The target is a transposase IS111A/IS1328/IS1533 N-terminal domain-containing protein from a termite gut metagenome, possibly a single domain of it.

Target sequence: MKKIIMGMDVSKQSVDVCVIFGDDILLEKQISNTISCIESFLQSFLKKHSFSVSDVLVCAEYTGKYTYPLCPSCRKVGVDLWLEPLRY

Starting antibody Fv, numbered sequentially along each chain: VH: EVQLQQSGAELVRPGALVKLSCKASGFSITGSLIHWVKQRPEQGLELIGWINILRDKPIYDPKFQDKASITADTSSNTAYLQLSSLTSEDTAVYYCARELRESLDYWGQGTTLTVSS VL: DIKMTQSPSSMSASLGESVTITCKASRDLDWYLSWYQQKPWKSPKTLIYYADKLEDGVPSRFSGSGSGQDYSLTISSLESDDTATYYCLQNEDSPYTFGSGTKLELK

Folding the sequences together gives this model.
């Protein structure tokens, strides 16, 4: 169903993105941890590769306030987001 | 093992139409981004276009928009480049290539097309 | 579309020397640039992707650098096998565009 999996490793100021297409890494990139930069990355990726929002699942660990820009960015673009709870 | 096997050399007349093939083995083209690249004799590389096979959506460089048609057949794991209204400017080697890891990471061996009057 | 200016168009160098080939883009590529080696009658081969990442099996004497609009490929300790034409490719935006190529010849 989801053919594009975007793993996002969120830090205070940056996000490390790894994009999986099928069984292979399509790209890896570091972006700023801001709503505008995450939204820009997602929109540019979809346009550049001609994918639809329904092809994409974004995955990240929930890290509290550092994950704050991710949810509104994904919601605005229309991609699904999975936040994995931190393990204690 | 990953391979892209392209069809054999073609000698055609001006105004004709030709369809070149690129058969993948060792991976599925359905989960791939396949590009076509032109190289005229002793010239550089030019990207013609590519196809997102998942979406069945070809994208072309504007200068090839009216020249090229890119398709794929998932049942035979093969991508195709069709060139129409051939002229001497179309004489070139044509490569197919796969996009992964932010590059064209695997290339076919190339197909030589000669358009001769 | 993004214009790529590659220089020099050709060069000669001696075994063991280092050479640098440059590509300048008409706008910021955000590291979306790769380098290819093509020997006569052969398909291109990937050397560097994402500006500075070395493809598996490529000798470490090849290195990429740069950011923004300006990128370079450096080949250190040149060997005779390095005689080839080198191309950059921007993959920041479709249509992807190649540089014009640099022919490297060892003297």
């Amino acid at each position: 169903m989801k053919k594009i999996i975007m793993g996002m490793d969120v830090s205070k100021q940056s996000v490390d993105v790894c994009v999986i297409f099928g069984d292979d890494i399509l790209l890896e990139k570091q972006i700023s941890n801001t709503i505008s930069c995450i939204e820009s990355f997602l929109q540019s990726f979809l346009k550049k590769h001609s994918f639809s929002v329904s092809d994409v699942l974004v995955c990240a660990e929930y890290t509290g306030k550092y994950t704050y820009p991710l949810c509104p960015s994904c919601r605005k673009v229309g991609v699904d987001l999975w936040l994995e709870p931190l393990r204690y | 093992e990953v391979q892209l096997q392209q069809s054999g050399a073609e000698l055609v007349r001006p105004g004709a139409l030709v369809k070149l093939s690129c058969k993948a083995s060792g991976f599925s083209i359905t989960g791939s981004l396949i590009h076509w690249v032109k190289q005229r004799p002793e010239q550089g590389l030019e990207l013609i276009g590519w196809i997102n096979i998942l979406r069945d959506k070809p994208i072309y460089d504007p200068k090839f928009q009216d020249k090229a048609s890119i398709t794929a057949d998932t049942s035979s794991n093969t991508a195709y480049l069709q060139l129409s209204s051939l002229t001497s400017e179309d004489t070139a080697v044509y490569y197919c290539a796969r996009e992964l890891r932010e590059s064209l990471d695997y290339w076919g061996q190339g197909t030589t097309l000669t358009v001769s009057s | 579309d993004i214009k790529m200016t590659q220089s020099p168009s050709s060069m000669s160098a001696s075994l063991g020397e280092s050479v640098t080939i440059t590509c300048k883009a008409s706008r910021d590529l955000d590291w979306y640039l790769s380098w290819y080696q093509q020997k006569p009658w052969k398909s291109p081969k990937t050397l560097i992707y994402y500006a500075d990442k070395l493809e598996d099996g490529v000798p470490s004497r090849f290195s990429g650098s740069g950011s923004g609009q300006d990128y370079s490929l450096t080949i250190s300790s040149l060997e005779s096998d390095d005689t080839a034409t080198y191309y950059c490719l921007q993959n920041e935006d479709s249509p992807y565009t190649f540089g014009s190529g640099t022919k490297l010849e060892l003297k």

All structures and binding effects described here are computed predictions, and none has been measured.

The first mutant carries heavy-chain L100→I, in CDR-H3, and its predicted affinity rises over that of the starting design. Leucine lies against target D24 and L26, whereas isoleucine keeps only D24. The contacts do not explain the gain, although a β-branched residue may suit the extended backbone of a loop that pairs with a target strand. This mutant becomes the current lead.

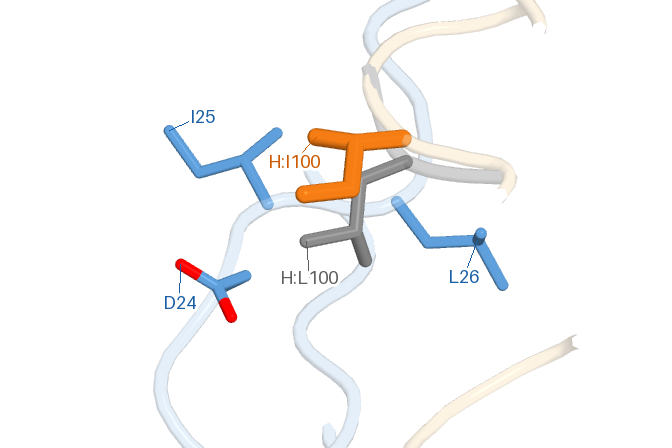
Heavy-chain L100→I beside target D24, I25 and L26, with the old side chain gray, the new one orange and target residues blue. Only one of the repeated predictions is pictured each time, with dashes for its possible hydrogen bonds; the discussion ignores those that don't recur across predictions.

Heavy-chain G31→L, in CDR-H1, is favored by the calculation. Glycine only grazes target F21, while leucine rests against both F21 and K3, so the benefit probably comes from having a side chain that reaches this patch. Elsewhere, heavy-chain R55 gains a hydrogen bond to target S54, and heavy-chain R101 loses its packing against target I25. The substitution joins I100 in the current lead.

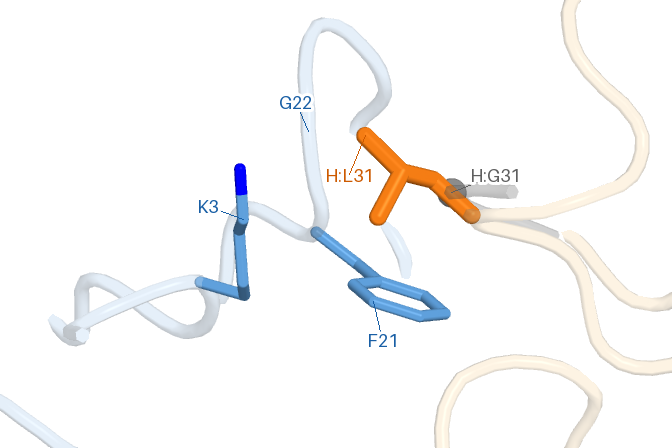
Heavy-chain G31→L with target K3, F21 and G22.

With heavy-chain N52→E, in CDR-H2, predicted affinity falls sharply. Asparagine hydrogen-bonds to the backbone of target H49 and S50 and sits against F51, but the mutant cannot be placed reliably on the target. Glutamate is longer, is charged and has no side-chain hydrogen-bond donor, any of which could spoil a close fit to this stretch of backbone.

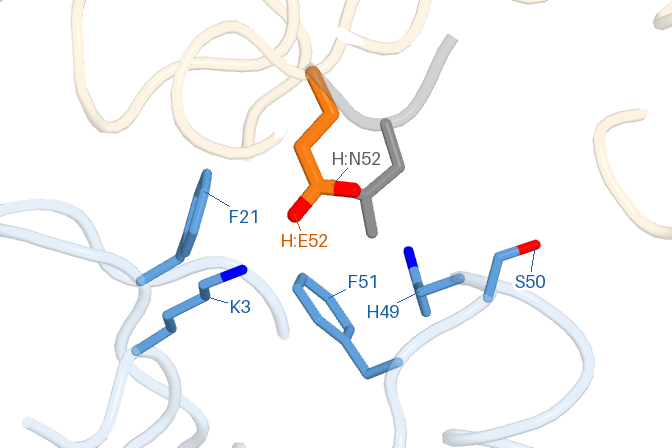
Heavy-chain N52→E with target K3, F21, H49, S50 and F51.

The predicted effect of heavy-chain I100→P is strongly negative. In the current lead, isoleucine makes only glancing contact with target D24, I25 and L26, yet with proline the binding mode becomes uncertain. The likely cause is the backbone: proline lacks an amide hydrogen and restricts the chain just before heavy-chain R101 and E102, which pair with the target strand.

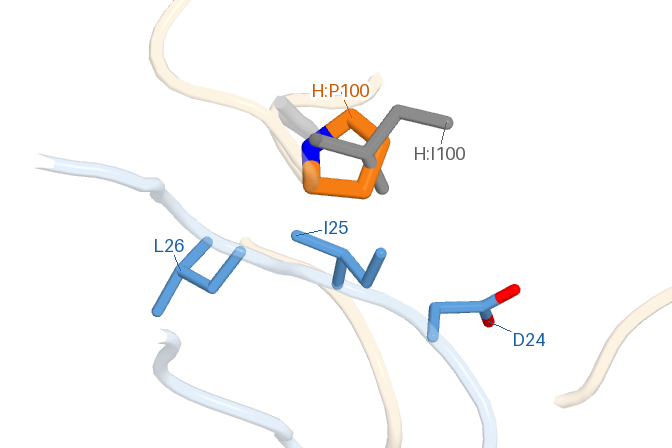
Heavy-chain I100→P, overlaid on the earlier design's pose, with target D24, I25 and L26.

Heavy-chain S32→Q, in CDR-H1, is strongly disfavored by the calculation. Serine brushes target F21, and glutamine brushes F21 and D24, a difference too small to account for the result. The larger side chain may crowd the antibody's own loops.

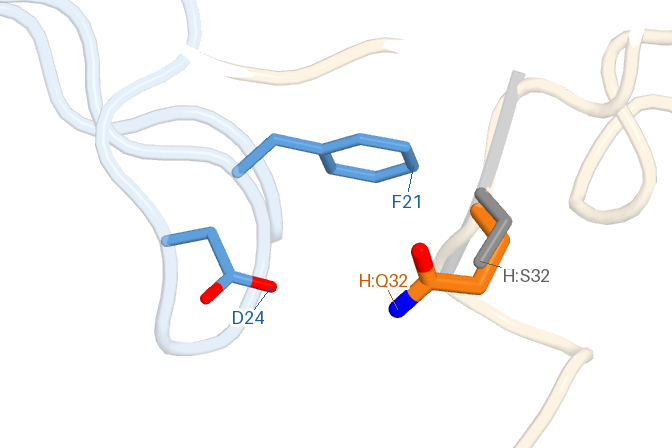
Heavy-chain S32→Q near target F21 and D24.

Light-chain Y32→R, in CDR-L1, leaves predicted affinity essentially unchanged. Arginine keeps the tyrosine's packing against target K29 and adds a hydrogen bond to the backbone of target E28. Light-chain Y50 also bonds to that backbone but gives up its hydrogen bond and packing with K29, while heavy-chain R101 regains contact with target I25. The gains and losses appear to cancel, and the current lead keeps tyrosine.

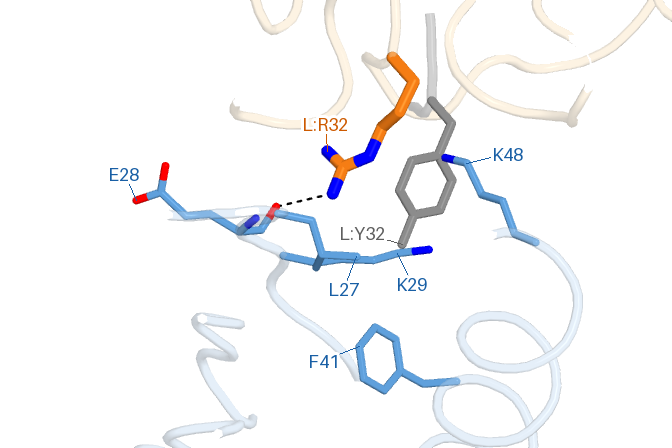
Light-chain Y32→R with target L27, E28, K29, F41 and K48.

Predicted affinity decreases steeply with heavy-chain L33→S, in CDR-H1. Leucine nestles among target F21, L26, H49 and F51, a largely nonpolar cluster, and the serine mutant yields no dependable model of the complex. A small polar side chain would leave these residues poorly covered, which suggests that leucine acts as a hydrophobic anchor.

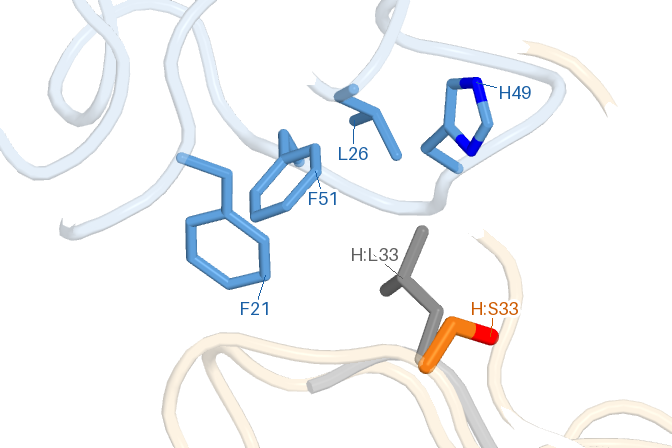
Heavy-chain L33→S, superimposed on the earlier design's pose, with target F21, L26, H49 and F51.

For heavy-chain N52→D, the predicted effect is large and negative. As with glutamate, no trustworthy arrangement emerges to replace the asparagine's contacts with target H49, S50 and F51. Aspartate is nearly the same size as asparagine, so length alone cannot explain both results. More probably, the site needs the neutral amide, which can donate hydrogen bonds to backbone carbonyls that would repel a carboxylate.

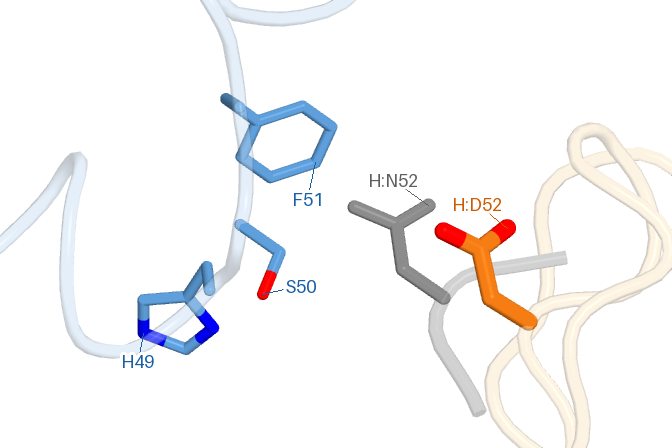
Heavy-chain N52→D beside target H49, S50 and F51.

Heavy-chain R101→L, in CDR-H3, is disfavored by the calculation. Both residues form backbone-to-backbone hydrogen bonds with target I25 and L26, and leucine adds packing against I25, so the contacts do not account for the decline. Arginine's length, or its positive charge near a strand bearing the acidic target residues D24 and E28, may contribute.

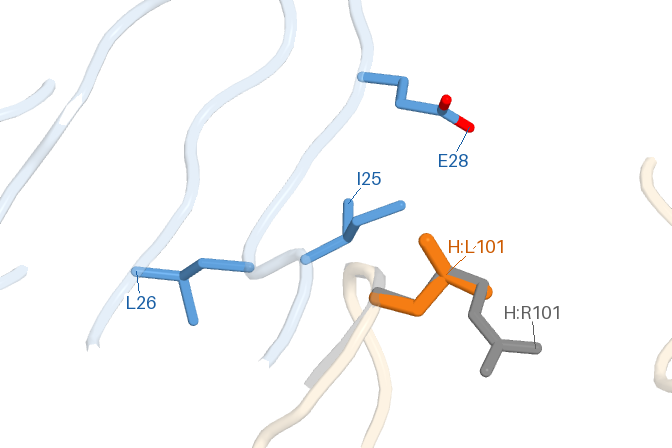
Heavy-chain R101→L with target I25, L26 and E28.

The calculation is about neutral on heavy-chain L31→D. Like leucine, aspartate lies against target K3 and F21, and it also reaches G22 and forms a salt bridge with K3. Heavy-chain R101 again picks up target I25. Charge pairing seems to make up for the lost nonpolar surface, implying that reaching this patch matters more than hydrophobicity. The current lead retains leucine.

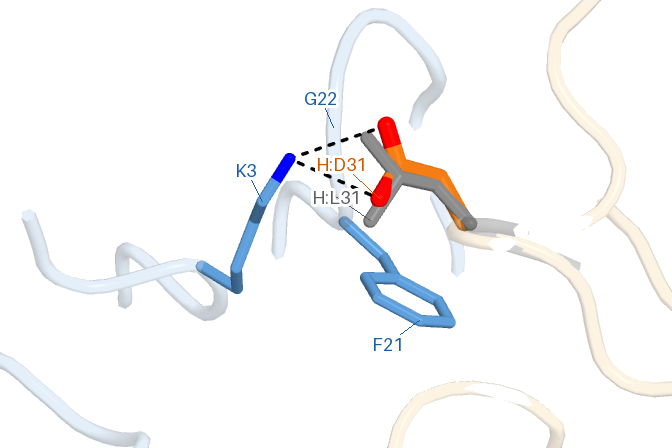
Heavy-chain L31→D with target K3, F21 and G22.

When heavy-chain R101→S is introduced, predicted affinity falls a long way. Serine could in principle make the same backbone hydrogen bonds to target I25 and L26, but the model no longer settles on a clear binding mode. Together with the milder loss for leucine, this suggests that side-chain bulk supports the strand pairing, with arginine's reach or charge adding further benefit.

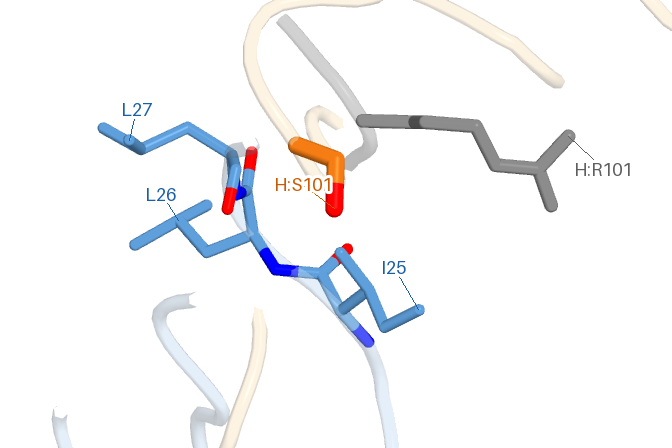
Heavy-chain R101→S, overlaid on the earlier design's pose, with target I25, L26 and L27.

Heavy-chain L54→I, in CDR-H2, has a negative predicted effect. Leucine contacts target K3, F21 and F51, whereas isoleucine misses F51, and heavy-chain L31 loses its contact with target K3 as well. The two side chains are equal in size and similarly hydrophobic, so shape is the probable cause: branching closer to the backbone seems to fit this aromatic patch less well.

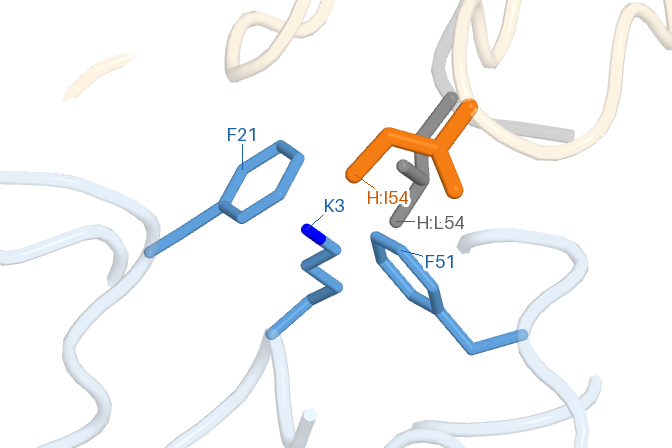
Heavy-chain L54→I against target K3, F21 and F51.

Predicted affinity holds about level with light-chain W31→G, in CDR-L1. Tryptophan only skims target K29, and glycine makes no persistent contact with the target. The large ring apparently contributes little in this arrangement of the loop. The substitution is not carried forward.

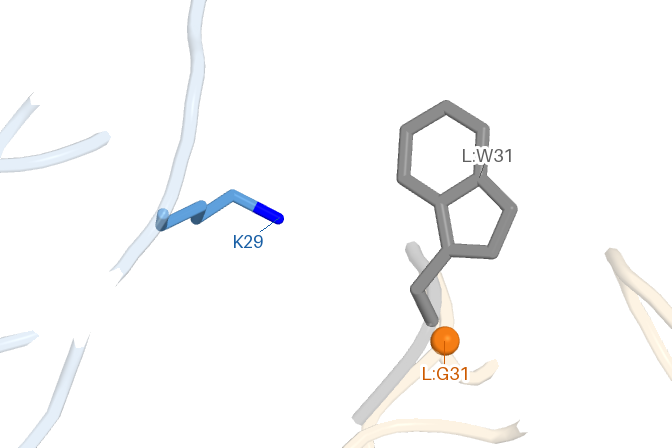
Light-chain W31→G near target K29.

Light-chain N91→Y, in CDR-L3, produces a large decrease in predicted affinity. The backbone of the asparagine hydrogen-bonds to target K48, while tyrosine scarcely meets that residue, and the antibody shifts on the target. Heavy-chain L33 leaves target F21 and L26 for K48, heavy-chain L31 trades target K3 for D24, and heavy-chain W50 gains a hydrogen bond to the K48 backbone. The ring is probably too bulky for the original fit, and the new contacts appear not to compensate for the displaced hydrophobic anchor.

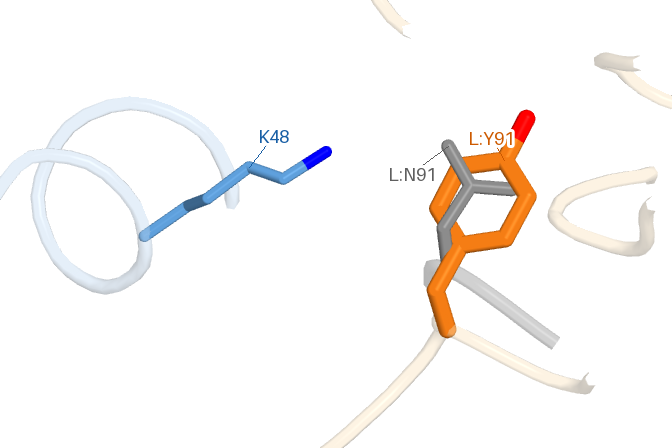
Light-chain N91→Y with target K48, the old binder superimposed on the new pose.

With light-chain Y32→P, predicted affinity increases. Tyrosine rests against target K29, but proline has no lasting contact with the target, and light-chain Y50 also lets go of K29. In exchange, light-chain W31 meets target L27, heavy-chain E102 hydrogen-bonds to target H49, and heavy-chain R101 lies against target I25. The Y50 losses and the R101 gain also accompany the neutral Y32→R, so the W31 and E102 contacts are the likelier sources of the benefit. Proline may act indirectly, reshaping CDR-L1 so that the tryptophan turns toward the target. This mutant becomes the current lead.

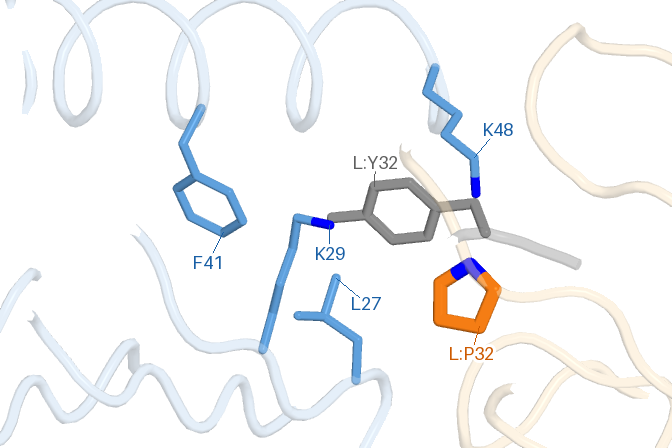
Light-chain Y32→P with target L27, K29, F41 and K48.

The best design overall combines heavy-chain L100→I, heavy-chain G31→L and light-chain Y32→P. Its predicted affinity is far above that of the starting design, and its interface is modelled with confidence.

Final sequence: VH: EVQLQQSGAELVRPGALVKLSCKASGFSITLSLIHWVKQRPEQGLELIGWINILRDKPIYDPKFQDKASITADTSSNTAYLQLSSLTSEDTAVYYCAREIRESLDYWGQGTTLTVSS VL: DIKMTQSPSSMSASLGESVTITCKASRDLDWPLSWYQQKPWKSPKTLIYYADKLEDGVPSRFSGSGSGQDYSLTISSLESDDTATYYCLQNEDSPYTFGSGTKLELK

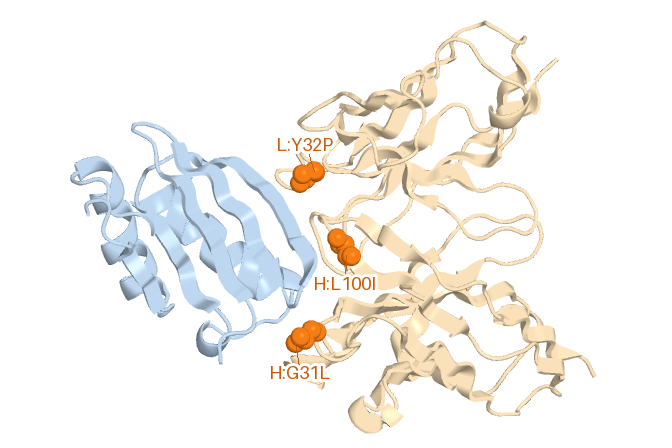
The final complex, with the target pale blue, the antibody pale orange and the side chains that differ from the start as orange spheres.

Against this target, the predictions favor nonpolar coverage of the patch around F21, L26 and F51, supplied by leucines at heavy-chain 33 and 54. Heavy-chain 31 benefits from a side chain that reaches target K3 and F21, with leucine and aspartate performing about equally. Heavy-chain 52 needs a neutral amide to bond with the backbone of target H49 and S50. In CDR-H3, heavy-chain R101 and E102 pair with the target strand at I25 and L26, and the calculation prefers isoleucine at 100 and arginine at 101. Salt bridges in the final model link heavy-chain R55, R98 and E102 to target D55, D24 and K48, respectively, and light-chain D30 to target K29, though none is tested by substitution.

On the light chain, the predictions favor keeping the compact N91 beside target K48 and placing proline at 32. With that proline present, light-chain W31 lies against target L27, F41, S44, F45 and K48, so its earlier dispensability may no longer hold. The changes to avoid, according to the calculation, are acidic residues at heavy-chain 52, serine at heavy-chain 33 or 101, proline at heavy-chain 100, glutamine at heavy-chain 32 and tyrosine at light-chain 91. Isoleucine at heavy-chain 54 and leucine at heavy-chain 101 carry smaller but clear predicted costs.